# Editing a minibinder against a rosid DUF1499 protein

The target is a DUF1499 domain-containing protein from rosids, and the sequence used may cover just one of its domains.

Target: MWNYNGGRKKPVNREVAMEELLQVIKSTKPDKFTPRIMEIKNDYVRVEYEGPILGFVDDVEFWFPPGKDSLVEYRSASRLGSFDFDFNRKRIKALRQELEKKGWASKDSF

Starting binder: GIHNINVKVLDKDGKELYNKSVELDTDYSAREFAEGLAEKVAAALHIKFTAEQLKGAKVVVSVDGEPPFEAPIKPENLPN

Modelled complex:
């Protein structure tokens, strides 16, 4: 779970945090997977990450729980089989590192 | 580290149905990566190819020019 204000002194609202998240998604191609934003709601984003080999797709979701200040939940999972070559973990790490540059933090860091 | 990955799918006559090369960062050994990828690709080919194309086909994966790993298309993975 991430906190989109955990690394900044001047907090931002959810709409700004969503813009930051979308920008990082669009600008990051972890392990050569290409993101495609499939759904955007006020508190939810679903992204397909298409891999460079045979077009394998991993699903990534982000959720902004209502009544939970600055928290974001995430999930990244492969559609085929359980073996993912560690791509899902590496993807979440890459996205987190870019978001940390904008003032986000993991739950364990605050 | 960064490795060069090549994935080929060959039909029964040795014709390339698919050929893709990519650089990827992985901590798996070349053998582990090639074996796992070949099996995963072999299980998924029915999404892009017909049963006629896949009958007698195989997946060939190589990492960094090491001897390739080959995986056949198992009968349960052929489209009906």
């Amino acid at each position: 779970m991430w906190n989109y204000n955990g690394g900044r002194k001047k907090p931002v609202n959810r709409e700004v945090a969503m813009e930051e998240l979308l920008q990082v998604i669009k600008s990051t191609k972890p392990d050569k997977f290409t993101p495609r934003i499939m759904e955007i709601k006020n508190d939810y984003v679903r992204v397909e990450y298409e891999g460079p080999i045979l077009g394998f797709v991993d699903d990534v979701e982000f959720w902004f729980p209502p009544g939970k200040d600055s928290l974001v939940e995430y999930r990244s999972a492969s559609r085929l089989g359980s073996f993912d070559f560690d791509f899902n973990r590496k993807r979440i790490k890459a996205l987190r590192q870019e978001l940390e540059k904008k003032g986000w933090a993991s739950k364990d860091s605050f | 580290g960064i490795h060069n990955i090549n994935v080929k799918v060959l039909d029964k006559d040795g014709k390339e149905l698919y050929n893709k090369s990519v650089e990827l960062d992985t901590d798996y050994s070349a053998r582990e990566f090639a074996e796992g990828l070949a099996e995963k690709v072999a299980a998924a080919l029915h999404i892009k190819f017909t049963a006629e194309q896949l009958k007698g086909a195989k997946v060939v994966v190589s990492v960094d020019g090491e001897p390739p790993f080959e995986a056949p298309i198992k009968p349960e993975n052929l489209p009906n």

The site consists mostly of target loops, including the greasy stretch of Pro52, Ile53, Leu54 and Phe56 and another running from Leu80 to Asp86, with Phe87 and Lys90 on an adjoining helix. Every structure and effect here comes from computer prediction, and none is measured. Each step edits the best binder so far, called the parent.

## Step 1: p.Lys40Met

Lys40, in the binder's first helix, lies against target Phe56 and Leu80 and hydrogen-bonds to the backbone of Leu80 and Phe83. The variant is predicted to engage the target about as strongly as the parent, which stays. Methionine loses those bonds and the Leu80 contact but keeps Phe56 and reaches Phe85, so nonpolar contact may make up for the lost polar anchoring.

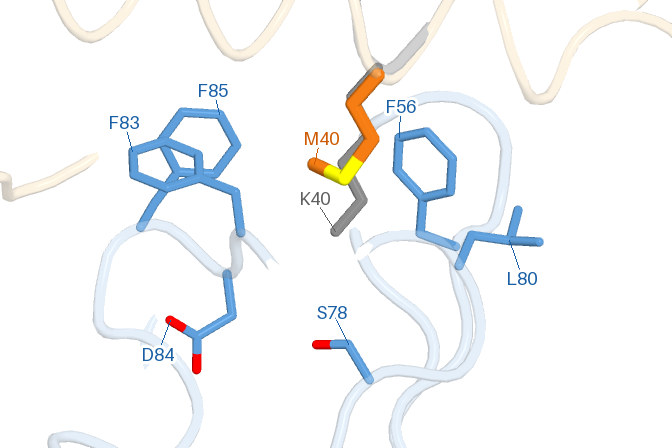
Position 40 in p.Lys40Met, with the old side chain gray, the new one orange, and target residues including Phe56, Leu80, Phe83 and Phe85 blue. Here and below, any dashes link polar atoms that lie close in one sampled model; some don't hold up in repeat predictions, and the text doesn't count them.

## Step 2: p.Leu45Val

Leu45, farther along that helix, rests on target Leu54. The predicted binding outlook is neutral, and the edit is not kept. The shorter valine only grazes Leu54, suggesting that close contact from this position adds little.

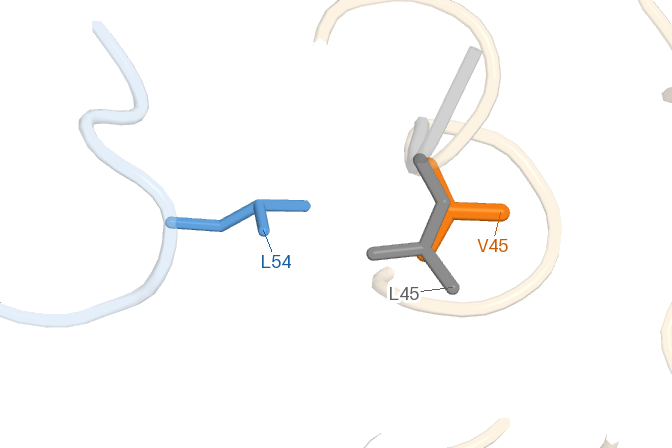
The p.Leu45Val edit beside target Leu54.

## Step 3: p.Tyr18Leu/p.Ala44Ser

Binder Tyr18, on the second strand, contacts target Leu54 and hydrogen-bonds to its backbone, while helical Ala44 meets target Phe56. With both edits, predicted affinity falls, so the parent stays. Leu18 cannot form the bond and hardly reaches Leu54. Ser44 still meets Phe56, but brings a hydroxyl to a greasy surface. Either could be responsible.

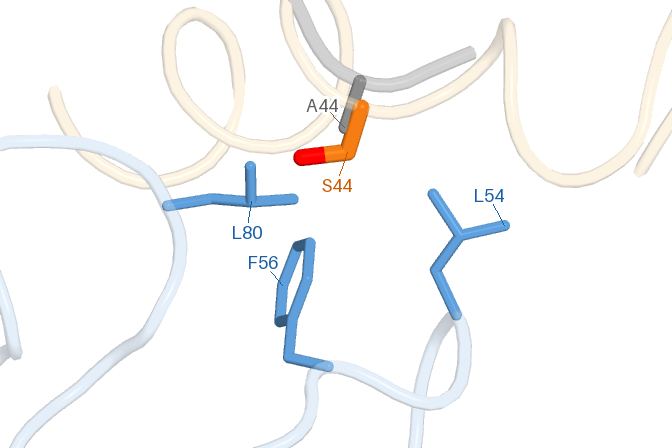
The p.Ala44Ser edit with target Leu54, Phe56 and Leu80.

## Step 4: p.Thr26Tyr

Thr26, on the binder's second strand, just brushes target Lys90. The variant is modelled to engage the target less strongly than the parent and is dropped. Tyrosine makes the same marginal contact, so the contacts leave the decline unexplained.

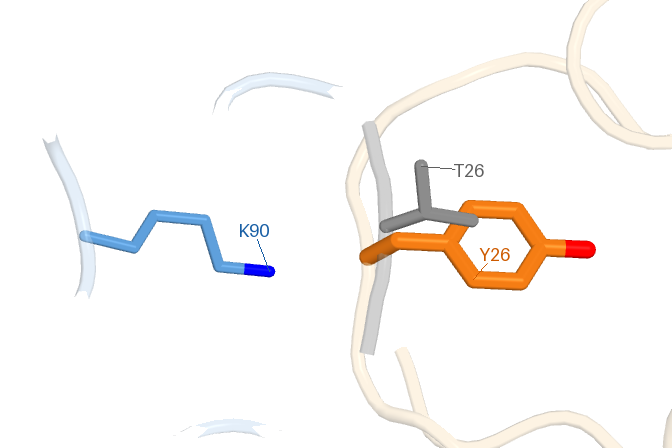
The p.Thr26Tyr edit near target Lys90.

## Step 5: p.Tyr18Val/p.Asp25His

Binder Tyr18 holds target Leu54, and Asp25, on the same strand, bonds through its backbone to target Lys90. The computed binding outlook is negative, and neither edit is kept. Val18 loses the hydrogen bond and most of the Leu54 contact, although binder Lys20 now leans on target Ile53. His25 keeps the backbone bond but removes a negative charge near the lysine, so both edits are suspects.

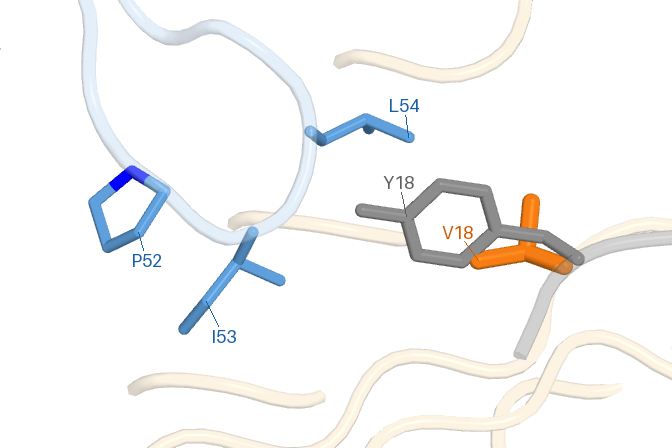
The p.Tyr18Val edit with target Pro52, Ile53 and Leu54.

## Step 6: p.Thr26Val/p.Leu37Ile

Binder Thr26 skims target Lys90, and Leu37, in the first helix, bridges target Ile53 and Phe85. With this pair, predicted affinity drops, and the parent stands. Val26 still only skims Lys90, while Ile37 keeps Phe85 but loses Ile53. Leucine's shape may span the gap better, though the edit at 26 could also contribute.

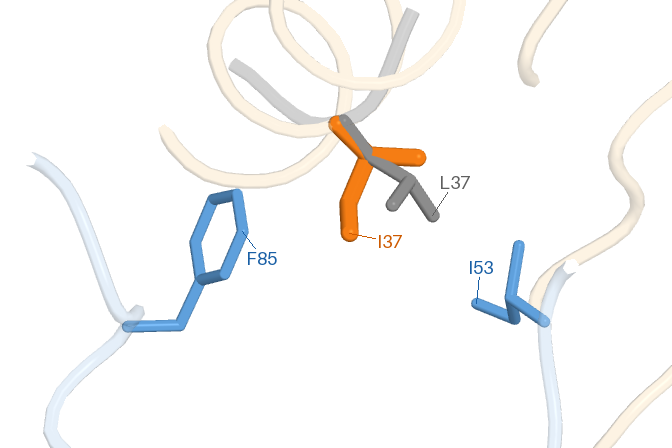
The p.Leu37Ile edit with target Ile53 and Phe85.

## Step 7: p.Lys20Val

Lys20, on the binder's second strand, makes glancing contact with target Pro52. The variant is predicted to engage the target more strongly and becomes the new parent. Valine lightly touches both Pro52 and Ile53. The added contact is modest, but a compact, uncharged residue that favors strands plausibly suits this greasy loop better than a flexible lysine.

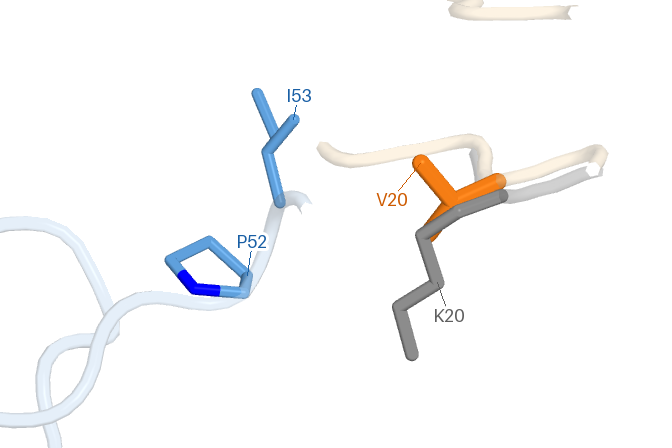
The p.Lys20Val edit beside target Pro52 and Ile53.

## Step 8: p.Val7Leu/p.Phe33Leu

Val7, on the binder's first strand, sits against target Ile53, and helical Phe33 meets target Phe85 and Phe87. The predicted binding outlook is negative, so the pair is discarded. Leu7 scarcely reaches Ile53, and Leu33 retains only Phe85, with binder Leu24 picking up Phe87. A poorer fit at either hydrophobic patch could account for the result.

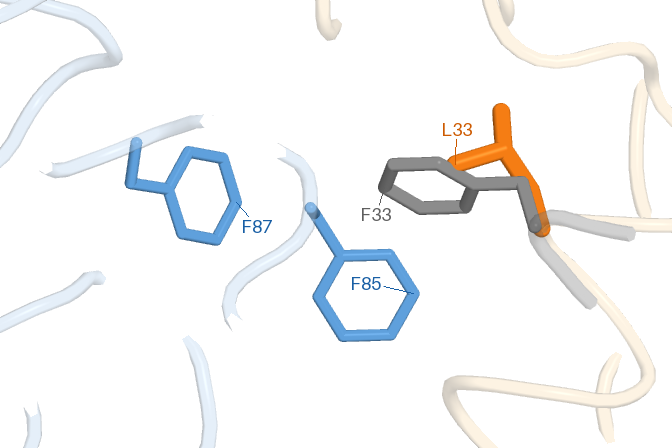
The p.Phe33Leu edit with target Phe85 and Phe87.

## Step 9: p.Tyr18Leu/p.Leu45Ser

Binder Tyr18 and Leu45 both contact target Leu54, the tyrosine also bonding to its backbone. With both replaced, computed affinity stays about level, and the parent is unchanged. Leu18 rests on Leu54 without the bond, and Ser45 has no lasting contact. Binder Leu24 takes over target Phe87 from Phe33, while binder Leu37 loses Ile53 and Val41 loses Phe56. The two edits may offset each other.

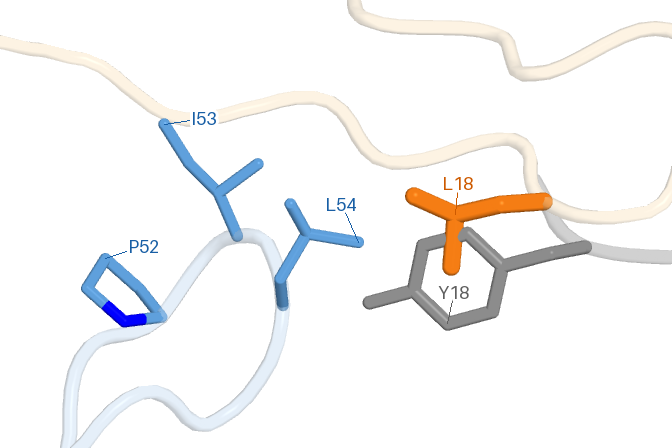
The p.Tyr18Leu edit with target Pro52, Ile53 and Leu54.

## Step 10: p.Asp13Asn

Asp13 sits in a binder loop with no consistent target contact. The variant is expected to engage the target as strongly as the parent and is set aside. Asparagine makes no regular contact either, so the charge here probably matters little.

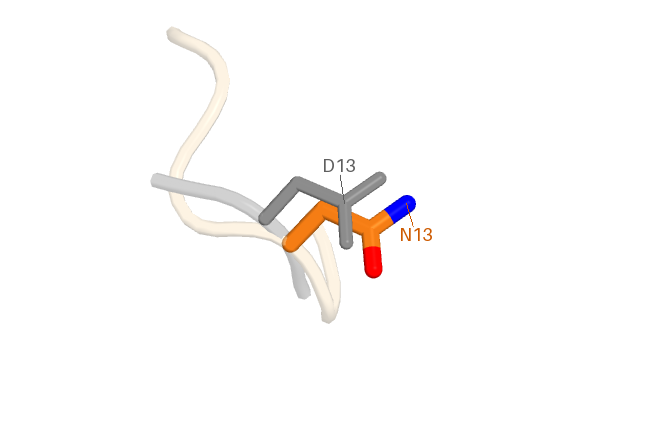
The p.Asp13Asn edit, with no target residue near enough to draw.

## Step 11: p.Tyr18Trp

Binder Tyr18 offers target Leu54 both a ring and a backbone-binding hydroxyl. The predicted binding outlook is strongly negative, and tyrosine stays. Tryptophan still lies against Leu54 but makes no hydrogen bond. Leucine also lacked that bond in step 9 with no net penalty, so the bulkier ring may be part of the problem.

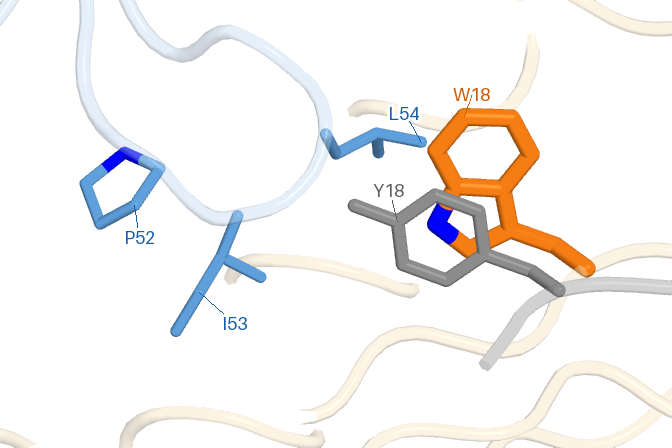
The p.Tyr18Trp edit with target Pro52, Ile53 and Leu54.

## Step 12: p.Tyr18Val/p.Tyr28Phe

Binder Tyr18 grips target Leu54, while Tyr28, in a loop, lies against target Phe83 and Phe85. With these edits, modelled affinity falls sharply, and both are rejected. Val18 contacts Leu54 without the hydrogen bond, Phe28 keeps both aromatic partners, and binder Phe33 loses target Phe87. Valine at 18 has now appeared in two declines, making it a likely contributor, though it is never tested alone.

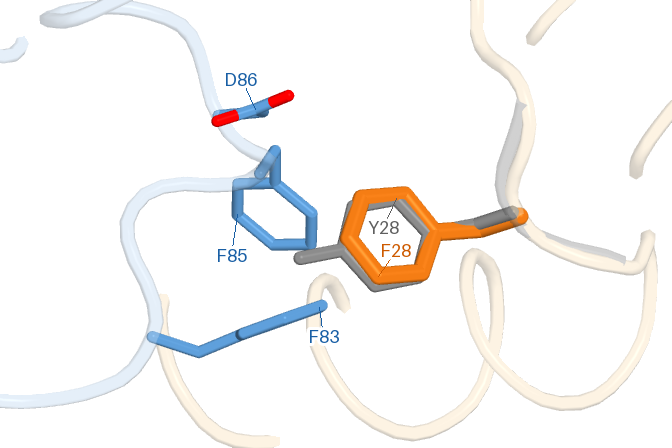
The p.Tyr28Phe edit with target Phe83, Phe85 and Asp86.

## Step 13: p.Leu45Ser/p.Asn77His

Binder Leu45 rests on target Leu54, and Asn77, in a loop near the C-terminus, has no regular target partner. The variant is predicted to engage the target more strongly and becomes the parent, with Val20 retained.

Neither new residue makes lasting contact. Elsewhere, binder Leu24 gains target Phe87 and Leu37 gains Phe56, as Phe33 and Val41 lose those respective partners and Tyr28 loses Phe83. This suggests that the binder settles a little differently, but neither edit can be credited alone.

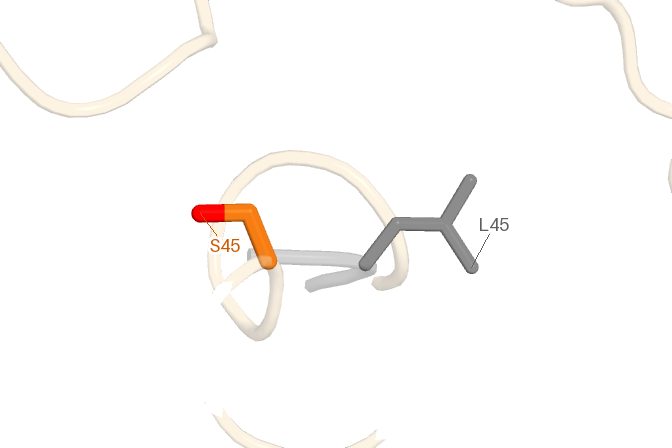
The p.Leu45Ser edit, with the old binder overlaid on the new pose and no target residue near enough to draw.

## Step 14: p.Val7Leu

Binder Val7 contacts target Ile53 from the first strand. The computed binding outlook is negative, so valine stays. As in step 8, leucine only grazes Ile53. Binder Val20, Val22 and Leu37 also lose target Ile53, Lys32 and Phe56, respectively, although Ala44 gains Phe56 and Lys48 bonds to the Leu54 backbone. The longer side chain seems to disturb the surrounding fit.

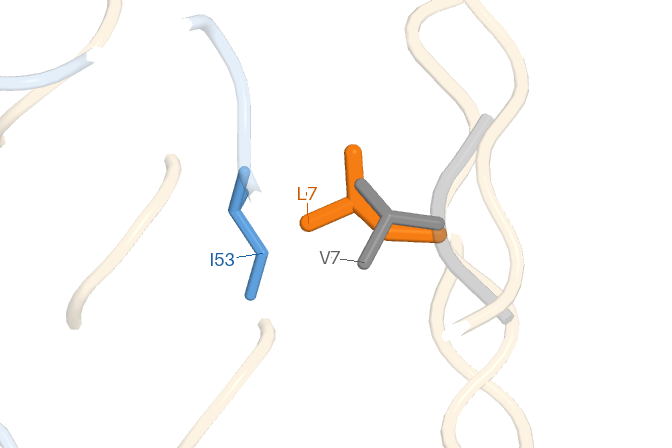
The p.Val7Leu edit beside target Ile53.

## Step 15: p.Ile47Lys

Ile47, in the binder's first helix, brushes target Leu80. With lysine there, predicted affinity holds roughly steady, and the parent stays. Lys47 has no persistent contact, while binder Val41 regains target Phe56. The position appears peripheral enough to tolerate a charge.

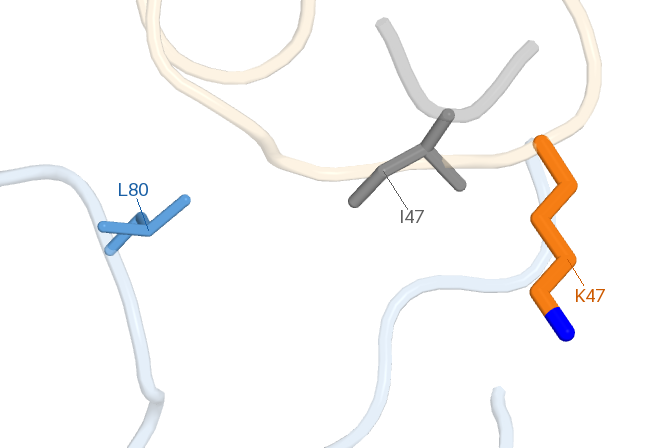
The p.Ile47Lys edit near target Leu80.

## Step 16: p.Ser21Asp

Ser21, on the binder's second strand, makes no sustained target contact. The variant is modelled to engage the target about as strongly as the parent and is not adopted. Aspartate finds no partner either. Strand side chains alternate direction, so this one probably points away from the surface that Val20 and Val22 meet.

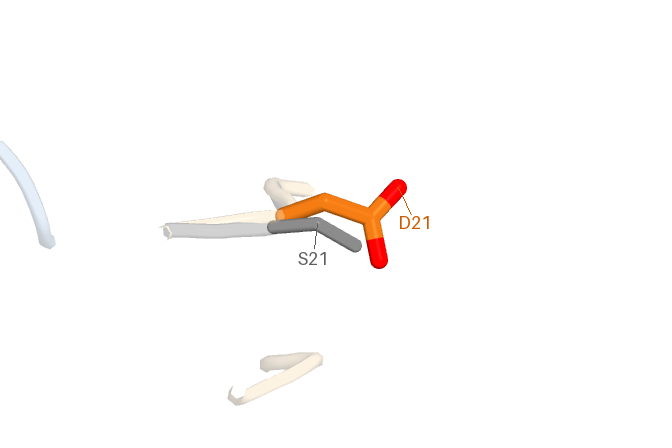
The p.Ser21Asp edit, with no target residue close enough to show.

## Step 17: p.Asp13Asn

The edit from step 10 returns on the current parent, where the binder's loop residue Asp13 still lacks a regular target partner. The predicted binding outlook is neutral, and aspartate stays. Asparagine again remains clear of the interface, which likely explains the indifference.

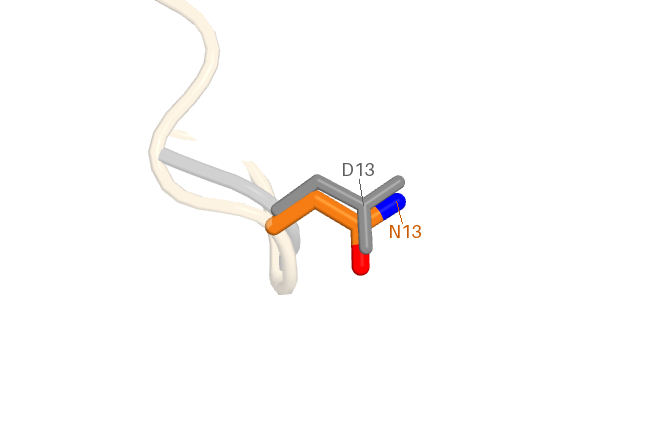
The p.Asp13Asn edit on the current parent, with no target residue close enough to show.

## The best design and what the target wants

The best design is the step 13 parent, p.Lys20Val/p.Leu45Ser/p.Asn77His. It is predicted to bind far better than the starting binder, with a confidently modelled interface.

Final binder: GIHNINVKVLDKDGKELYNVSVELDTDYSAREFAEGLAEKVAAASHIKFTAEQLKGAKVVVSVDGEPPFEAPIKPEHLPN

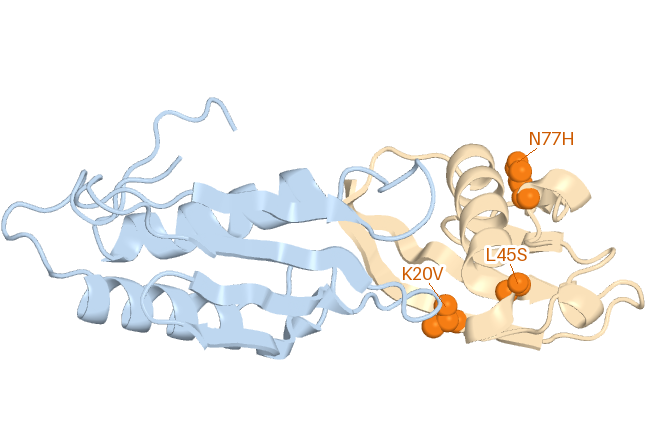
The final complex, with the target pale blue, the binder pale orange and the side chains that differ from the start as orange spheres.

The predictions favor closely fitted nonpolar side chains around target Pro52 and Ile53, supplied by binder Val7, Val20 and Val22. At target Leu54 they favor binder Tyr18, which combines surface contact with a backbone hydrogen bond, flanked by Lys48 and Phe49.

The target's phenylalanines are covered by larger hydrophobic residues. Binder Leu37 spans Ile53, Phe56 and Phe85, Tyr28 and Phe33 add to the cover on Phe85, and Leu24 meets Phe87. Among the polar contacts, binder Glu39 bonds to target Ser82, Lys40 to the Leu80 and Phe83 backbone, and the backbones of Glu23 and Asp25 to target Lys32 and Lys90. Methionine is tolerated at binder position 40, as are the edits tried at 13, 21 and 47, and position 45 needs no large hydrophobe.

The predictions argue against leucine at binder position 7, tryptophan at 18, tyrosine at 26 and a return to lysine at 20. Val18, Leu33 and Ile37 also look unfavorable, though that evidence comes only from paired edits.